The target is a DUF6508 domain-containing protein from Pseudomonas akapageensis, possibly just one domain of it.

Target sequence: MEKLPPLSDQALGYVLQFAPSAALLKQLGEDSPQWEEAMMVFQRVLYATRFMAPFDWMKAFSGSKRAEMEDASLLDTADIEQVRRLLIAHVRADRFCPGHLSSIIRDGYLDRALDRLRVLSVAP

Its site combines helices and loops, including the stretches from Pro54 to Arg66 and from Arg92 to His100. The binder is an antibody Fv.

Starting design: VH: QVQLQQSGAELARPGASVKLSCKATGYTFTSYSYQWVKQRPGQGMEWIGAISPFLGRTRYTQKFKGKATLTADKSSSTAFMQLRSLASEDSAVYYCARLTPAYDEAGFQYWGQGTTLTVSS VL: QAVVTQESALTTSPGETVTLTCRSSTGAIAAQSYLNWVQEKPDHLFTGLIGGITNRLPGVPARFSGSLIGDKAALTITGAQTEDEAIYFCALIPRSVQVFGGGTKLTVL

Computed backbone of the complex, before any changes:
């Protein structure tokens, strides 16, 4: 699998800063204008920092690999590139079926992925 | 070759239900999202909703919630749309379209030939 | 409700450059917008041309290009051909659902 273009520590810092949480979704409600704005800002940050990169996410997660796309337990041992590939896949899946990204946020998947990135990138 | 083959014309009475089909050939059915569009003479085109067999998810425009139900059958490589409580305004040509998997530029590359629905008393 | 507005009809000649436009009632069309251009030829033959404002879909001739011009999206046909006579729709997602424009009938004389 091809390596993703490098991502700076500053870019990752912005991604971690603006990522919405399951708690925020619960507080605001999925249909609120404030949630819509939070999601728009997050996605804009992902593109502006170049966290989003060329990657054939459907091929990478096809067949038996499809279940791994949503298996949060795999995040516990993932490296930065694996977490990044998973997040890119979920962001692009939202274009396929609007609402997908909010669903995985509601399930706590994004929170767990971001916690893993914090461990990998910065000592607590 | 990529093809979306839609079911044949339907004639229905008010209050009935109809189930339209869109059979995919020439590619892996579950790798794409299937979009449904309504076209009435003089009314342009309306997006009804989408189903992704890959994601196992559906989405509807508010106008069509309760009117349309989108399903997919992986074994027959077929997407379906059921329209319920038919009325004269449901008379239209209905298209299915496949969303092209692009990184950030998904588009409606391939379309079915359309299914004409006529609702008359 | 969002309204997507297109020219109702345009006329061009073979070899000419013609530009079709698409405007959203919700405001200027942004560079990251999910905007598509779709061609309808006679007998309800639909084909996608452009995705994501600028990206030509696989198999689409090079004479078709998408861009932003001011607050509008544009489809440009550079060197129009007689087979380009068709209706052209733009479609975009202003508020989490797809909205189609009314379509532009292009005549190539």
């Amino acid at each position: 699998m091809e390596k993703l273009p490098p991502l700076s520590d500053q870019a990752l810092g912005y991604v971690l800063q603006f990522a919405p949480s399951a708690a925020l979704l619960k507080q605001l409600g999925e249909d609120s204008p404030q949630w819509e704005e939070a999601m728009m800002v997050f996605q804009r940050v992902l593109y502006a920092t170049r966290f989003m990169a060329p990657f054939d996410w459907m091929k990478a997660f096809s067949g038996s690999k499809r279940a791994e796309m949503e298996d949060a337990s795999l995040l516990d041992t993932a490296d930065i590139e694996q977490v990044r590939r998973l997040l890119i896949a979920h962001v692009r899946a939202d274009r396929f079926c609007p609402g997908h990204l909010s669903s995985i946020i509601r399930d706590g998947y994004l929170d767990r992925a971001l916690d893993r990135l914090r461990v990998l990138s910065v000592a607590p | 070759q990529v093809q979306l083959q839609q079911s044949g014309a339907e004639l229905a009475r008010p209050g009935a239900s109809v189930k339209l089909s869109c059979k995919a050939t020439g590619y892996t059915f579950t790798s794409y999202s299937y979009q449904w569009v309504k076209q009435r003479p003089g009314q342009g085109m309306e997006w009804i909703g989408a189903i992704s067999p890959f994601l196992g998810r559906t989405r509807y425009t508010q106008k069509f919630k309760g009117k349309a139900t989108l399903t997919a059958d992986k074994s027959s490589s077929t997407a379906f749309m059921q329209l319920r409580s038919l009325a004269s305004e449901d008379s239209a040509v209905y298209y299915c379209a496949r969303l092209t998997p692009a990184y950030d530029e998904a588009g409606f590359q391939y379309w079915g030939q359309g299914t004409t629905l006529t609702v008359s008393s | 409700q969002a309204v997507v507005t297109q020219e109702s009809a345009l006329t061009t000649s073979p070899g000419e450059t013609v530009t079709l436009t698409c405007r959203s009632s919700t405001g200027a069309i942004a560079a990251q917008s999910y905007l598509n251009w779709v061609q309808e030829k006679p007998d309800h033959l639909f084909t996608g041309l452009i995705g994501g404002i600028t990206n030509r879909l696989p198999g689409v001739p090079a004479r078709f290009s998408g861009s932003l011009i001011g607050d509008k999206a544009a489809l440009t046909i550079t060197g129009a051909q007689t087979e380009d006579e068709a209706i052209y729709f733009c479609a975009l997602i202003p508020r989490s659902v797809q909205v189609f424009g009314g379509g532009t009938k292009l005549t190539v004389l």

Each chain is numbered sequentially, without an antibody numbering scheme. Binder residues are marked heavy-chain or light-chain, and all others are the target's. Each mutant is made from, and compared with, the best design so far, called the parent. The structures and the effects of each swap all come from computer prediction, with nothing measured.

## Methionine at heavy-chain 33

Heavy-chain Ser33, in CDR-H1, rests against the target's Phe96 and hydrogen-bonds to its backbone. Is swapping serine 33 to methionine expected to keep, gain or lose binding?

It is likely to keep it, and the parent stays. The pose shifts, and methionine lies against Trp57, Met58 and Phe96, while heavy-chain Arg57 lets go of His100. The added hydrophobic contact may offset the lost hydrogen bonds.

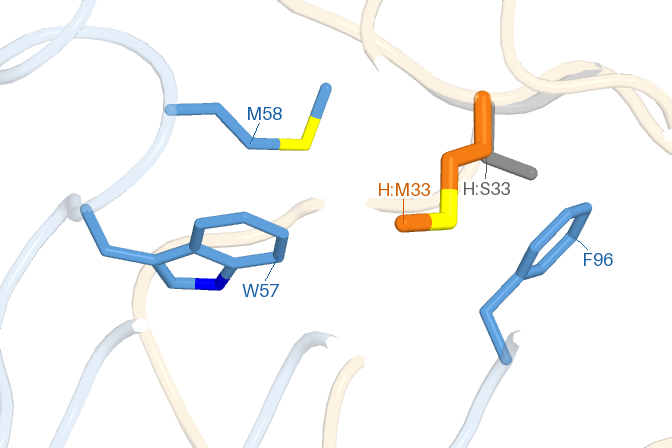
Heavy-chain serine 33 to methionine, with the old binder laid onto the new pose, showing the old side chain in gray, the new in orange and the target's Trp57, Met58 and Phe96 in blue. Dashes in these pictures mark polar contacts in a single prediction; the description keeps to bonds found in a majority of the models.

## Heavy-chain 33 and 54

This mutant takes heavy-chain serine 33 to phenylalanine and phenylalanine 54 to methionine. The old ring, in CDR-H2, nestles among Trp57, Met58, Phe61 and Arg66. Is the mutant predicted to bind more strongly or more weakly than the parent?

Far more weakly, and no reliable pose emerges. Crowding at Phe96 or loss of the ring's packing could be responsible, but the pair cannot tell us which.

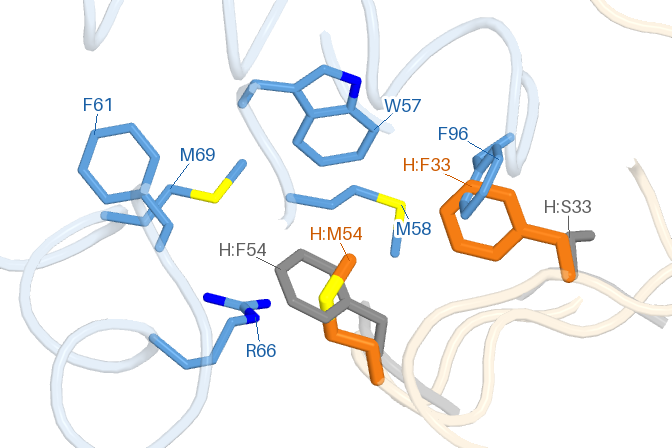
Heavy-chain serine 33 to phenylalanine and phenylalanine 54 to methionine, laid onto the parent's pose near Trp57, Met58, Phe61, Arg66 and Phe96.

## Aspartate at heavy-chain 33

After swapping heavy-chain serine 33 to aspartate, which replaces the hydroxyl at Phe96 with a carboxylate, how does predicted binding compare with the parent's?

It is much worse, and the binder cannot be placed with confidence. Since the larger methionine is tolerated, the likely trouble is burying a charge in greasy surroundings.

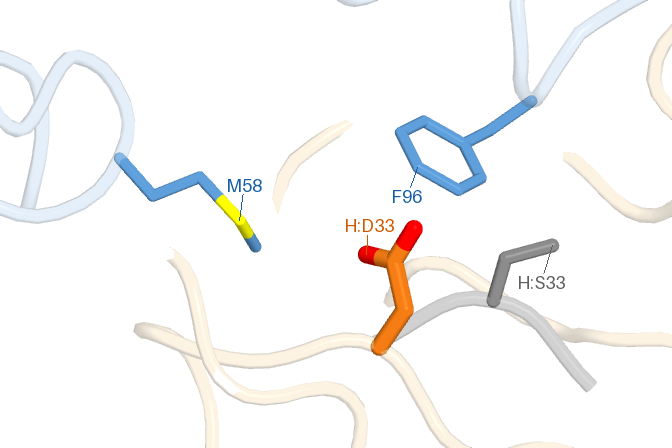
Heavy-chain serine 33 to aspartate, beside the target's Met58 and Phe96.

## Glycine at heavy-chain 52

Heavy-chain Ser52 only grazes Phe96 and Cys97. Does swapping serine 52 to glycine make a better binder in the prediction?

No, a far worse one, with no dependable pose. Such faint contacts do not explain the drop. Perhaps serine helps shape CDR-H2, and glycine leaves the loop too flexible.

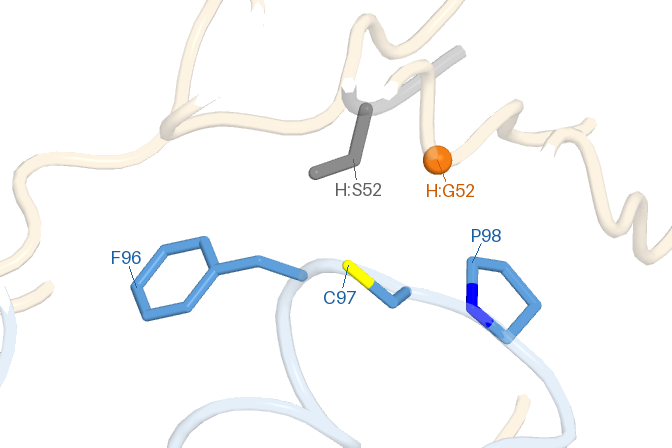
Heavy-chain serine 52 to glycine, near the target's Phe96, Cys97 and Pro98.

## Arginine at heavy-chain 56

Heavy-chain Gly56 has no lasting contact with the target. With glycine 56 swapped to arginine, is the mutant expected to hold on as well as before?

Yes, and even better, so it becomes the parent. The arginine sits near the target's Arg66, a like charge, which hardly explains the gain. Indirect effects may help: heavy-chain Arg59 now hydrogen-bonds to the backbone of Pro98, and light-chain Ala31 meets Tyr47.

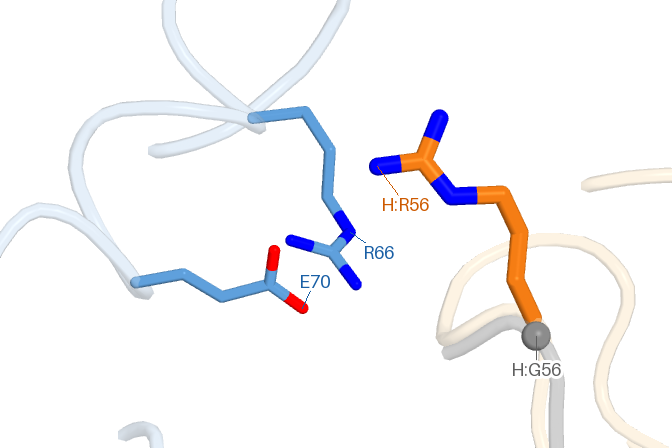
Heavy-chain glycine 56 to arginine, with the target's Arg66 and Glu70.

## Methionine at heavy-chain 54

In this parent, heavy-chain Phe54 touches Trp57, Met58, Phe61, Arg66 and Met69, and its backbone hydrogen-bonds to Arg66. Should we expect phenylalanine 54 to methionine, on its own, to keep, gain or lose binding?

It is predicted to lose a great deal. Methionine reaches only Trp57 and Arg66, and the backbone hydrogen bond disappears. A flexible chain apparently cannot fill this pocket as the flat ring does.

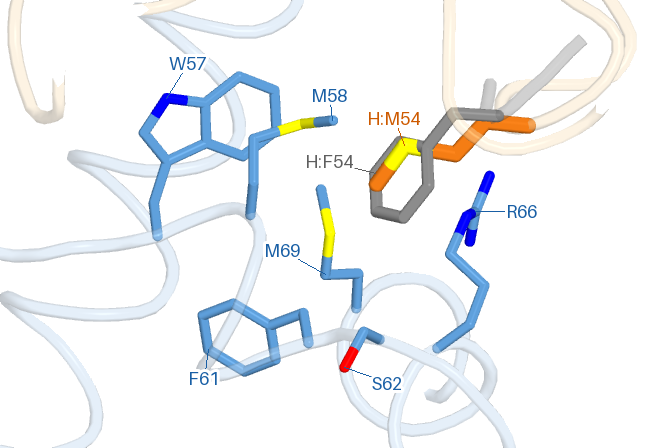
Heavy-chain phenylalanine 54 to methionine, among the target's Trp57, Met58, Phe61, Arg66 and Met69.

## Light-chain 28 and 32

In CDR-L1, light-chain Ala28 brushes Arg44, while light-chain Gln32 lies against Gln43, Arg44 and Tyr47. Swapping alanine 28 to tryptophan and glutamine 32 to aspartate, is the modelled binding stronger or weaker?

Weaker. Tryptophan leans on Arg44, but aspartate makes no stable contact, even with that positive charge nearby. Losing glutamine's reach is a plausible cause, though neither swap is tested alone.

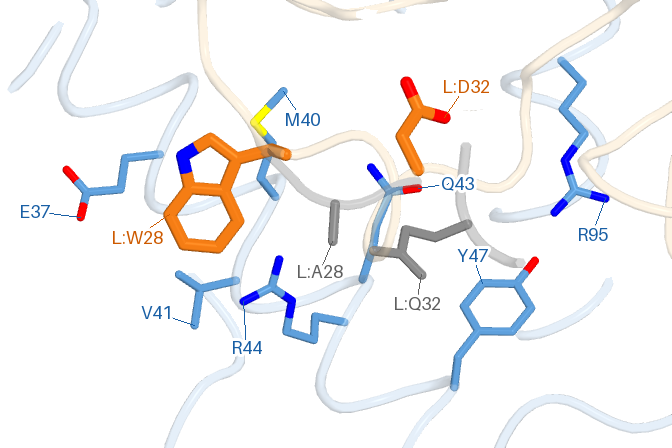
Light-chain alanine 28 to tryptophan and glutamine 32 to aspartate, near the target's Gln43, Arg44 and Tyr47.

## Heavy-chain 54 and light-chain 28

Here heavy-chain phenylalanine 54 goes to tyrosine, in the pocket by Trp57, and light-chain alanine 28 to tryptophan, at the edge of Arg44. How does the mutant's computed binding compare with the parent's?

It is far worse. Tryptophan again meets Arg44. Tyrosine hydrogen-bonds to the backbone of Phe61 but gives up packing against Phe61 and Met58, and heavy-chain Pro101 loses Met58 and Phe96. The hydroxyl may displace the ring, although tryptophan could share the blame.

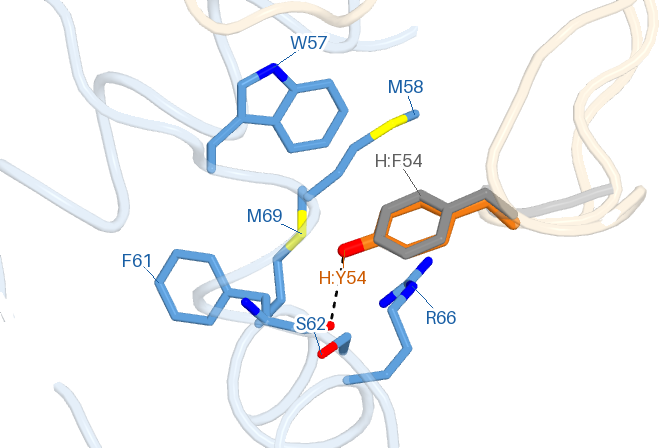
Heavy-chain phenylalanine 54 to tyrosine, with the target's Trp57, Met58, Phe61, Arg66 and Met69.

## Heavy-chain 58 and 101

Heavy-chain Thr58 skims Cys97, and heavy-chain Pro101, in CDR-H3, sits against Met58 and Phe96. Do threonine 58 to isoleucine and proline 101 to alanine improve predicted binding?

No, it is about the same, and the parent stays. Isoleucine remains peripheral, and alanine keeps only Met58. Heavy-chain Phe54 loses some packing while heavy-chain Asp104 gains a salt bridge to Arg92, so the changes may cancel.

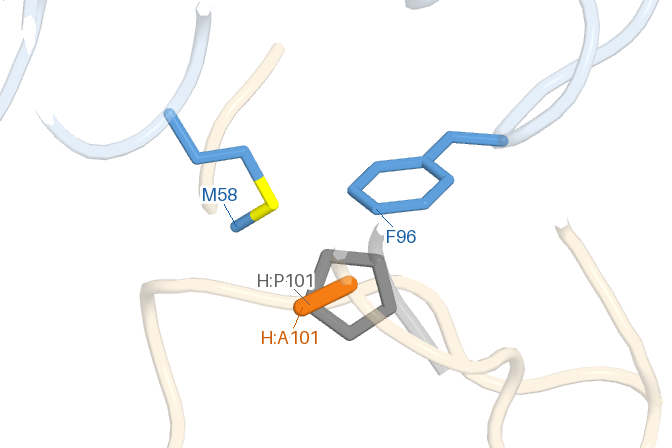
Heavy-chain proline 101 to alanine, beside the target's Met58 and Phe96.

## Heavy-chain 31 and light-chain 27

Heavy-chain Ser31 just reaches Met58 and Phe96, and light-chain Gly27 has no regular partner. With serine 31 to asparagine and glycine 27 to glutamine, is the mutant predicted to hold on as well as before?

Yes, about as well, and neither swap is kept. Asparagine makes the same faint contacts, and glutamine only grazes Glu36 and Met40. Both probably lie too near the rim to matter much.

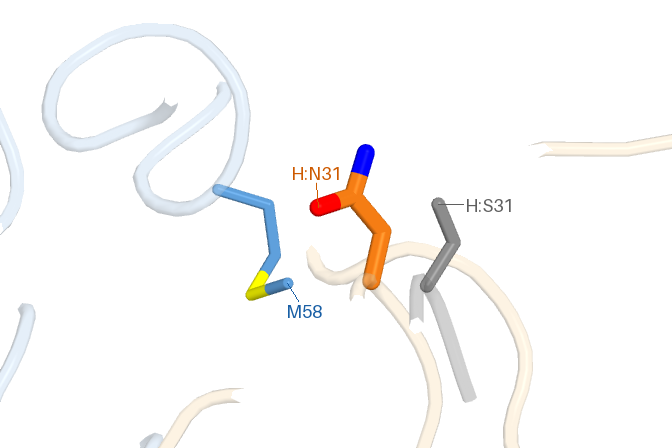
Heavy-chain serine 31 to asparagine, near the target's Met58.

## Heavy-chain 33 and 103

Heavy-chain Tyr103 covers Pro54, Phe55 and Asp56, with a backbone hydrogen bond to Arg92, while heavy-chain Ser33 holds Phe96. Are serine 33 to glycine and tyrosine 103 to valine expected to keep, gain or lose binding?

They are likely to lose much of it, and no trustworthy pose remains. Both swaps shrink side chains that touch the target, so either or both could be at fault.

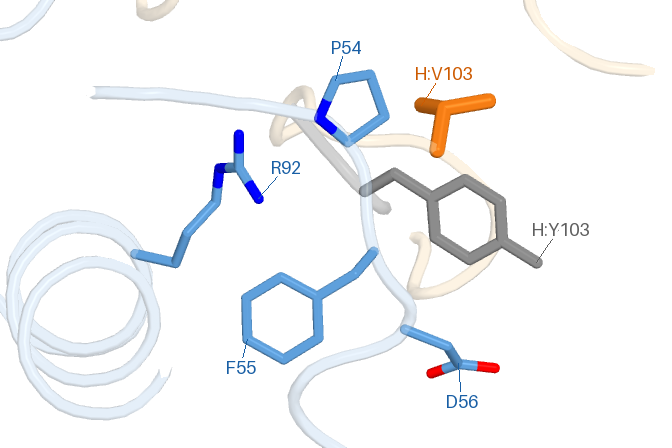
Heavy-chain tyrosine 103 to valine, laid onto the parent's pose beside Pro54, Phe55, Asp56 and Arg92.

## Heavy-chain 99 and 101

Heavy-chain Leu99 and Pro101 both press on Phe96, the proline also touching Met58. Does swapping leucine 99 to lysine and proline 101 to methionine give stronger or weaker predicted binding?

Stronger, and this mutant is the new parent. Lysine keeps contact with Phe96 and adds a hydrogen bond to the backbone of Arg95, while methionine lies against Trp57 and Phe96. Lysine's hydrocarbon stem and polar tip seem to suit this spot, as does methionine's greasy length, but the credit belongs to the pair.

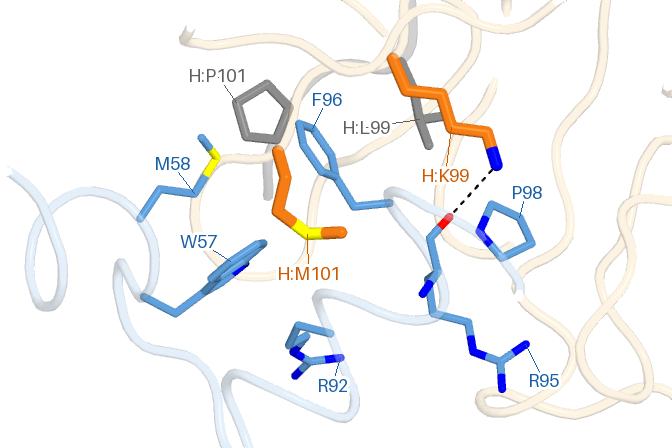
Heavy-chain leucine 99 to lysine and proline 101 to methionine, with the target's Trp57, Met58, Arg95 and Phe96.

## Glutamate at light-chain 31

Light-chain Ala31 rests on Tyr47. Following alanine 31 to glutamate, how does modelled binding compare with the parent's?

It is comparable, so the parent stays. Glutamate touches the same tyrosine and forms no salt bridge, suggesting room for a charge but no reward for it.

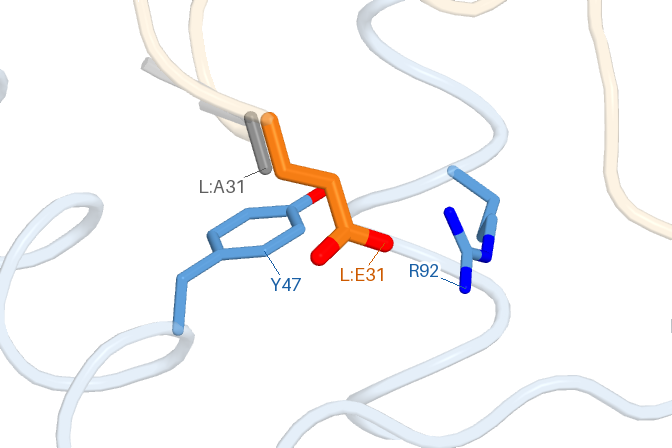
Light-chain alanine 31 to glutamate, near the target's Tyr47 and Arg92.

## Isoleucine at heavy-chain 55

Heavy-chain Leu55 fits against Trp57, Ala93 and Phe96, and its backbone hydrogen-bonds to Arg66. Is leucine 55 to isoleucine predicted to make a better binder?

No, a worse one. Isoleucine keeps Ala93 and the hydrogen bond but trades Trp57 and Phe96 for His100, and heavy-chain Ser52 slips off Phe96 and Cys97. Branching closer to the backbone probably spoils the fit.

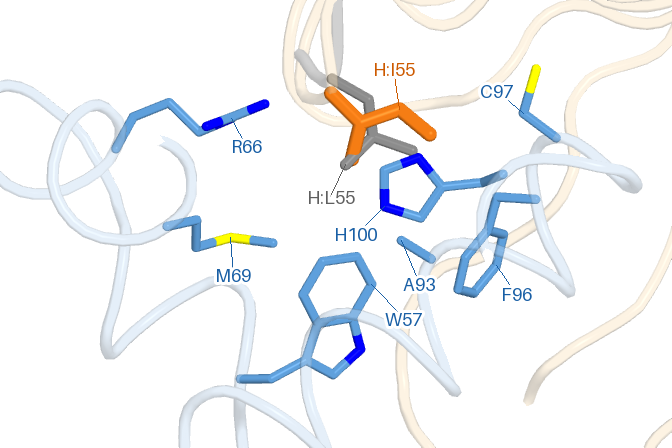
Heavy-chain leucine 55 to isoleucine, among the target's Trp57, Arg66, Ala93, Phe96 and His100.

## Asparagine at light-chain 95

Light-chain Arg95, in CDR-L3, forms a salt bridge with Glu36 and a backbone hydrogen bond to the target's own Arg95. After swapping arginine 95 to asparagine, should the mutant hold on as well as before?

Yes, and the prediction is better still, so the swap is kept. Asparagine gives up both bonds and tucks against Glu36 and Met40. Elsewhere, heavy-chain Ala50 meets Cys97, heavy-chain Leu55 meets His100, and heavy-chain Lys65 pairs with Asp31. The shorter side chain may let the whole binder settle more closely.

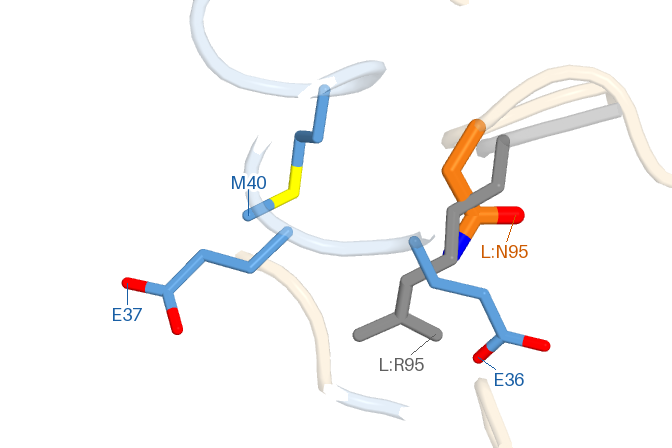
Light-chain arginine 95 to asparagine, beside the target's Glu36, Glu37 and Met40.

## What the target wants

The best design carries heavy-chain glycine 56 to arginine, leucine 99 to lysine and proline 101 to methionine, plus light-chain arginine 95 to asparagine. It is predicted to bind far better than the start, with a confidently modelled interface.

Final design: VH: QVQLQQSGAELARPGASVKLSCKATGYTFTSYSYQWVKQRPGQGMEWIGAISPFLRRTRYTQKFKGKATLTADKSSSTAFMQLRSLASEDSAVYYCARKTMAYDEAGFQYWGQGTTLTVSS VL: QAVVTQESALTTSPGETVTLTCRSSTGAIAAQSYLNWVQEKPDHLFTGLIGGITNRLPGVPARFSGSLIGDKAALTITGAQTEDEAIYFCALIPNSVQVFGGGTKLTVL

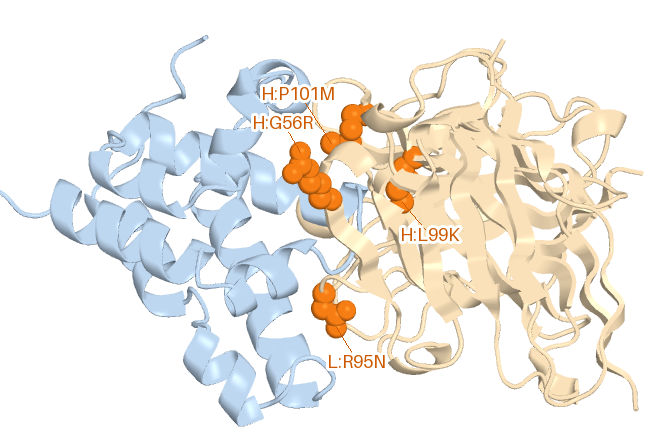
The final complex, with the target in pale blue, the binder in pale orange and the changed side chains as orange spheres.

The predictions favor well-shaped hydrophobic cover for the target's Trp57, Met58 and Phe96: phenylalanine at heavy-chain 54, leucine at 55, and methionine at 101 together with lysine at 99. They also favor keeping heavy-chain Ser33 and Ser52 beside Phe96, though methionine is tolerated at 33.

Around this core, heavy-chain Tyr103 covers Pro54 through Asp56 and light-chain Gln32 lies on Arg44 and Tyr47, although neither is tested alone. Arginine is favored at heavy-chain 56, where it ends up paired with Glu70, and the shorter, neutral asparagine at light-chain 95.

The predictions argue against aspartate at heavy-chain 33, glycine at 52, methionine at 54 and isoleucine at 55. Tyrosine at heavy-chain 54 and tryptophan at light-chain 28 remain suspect, appearing only in combinations that fare worse.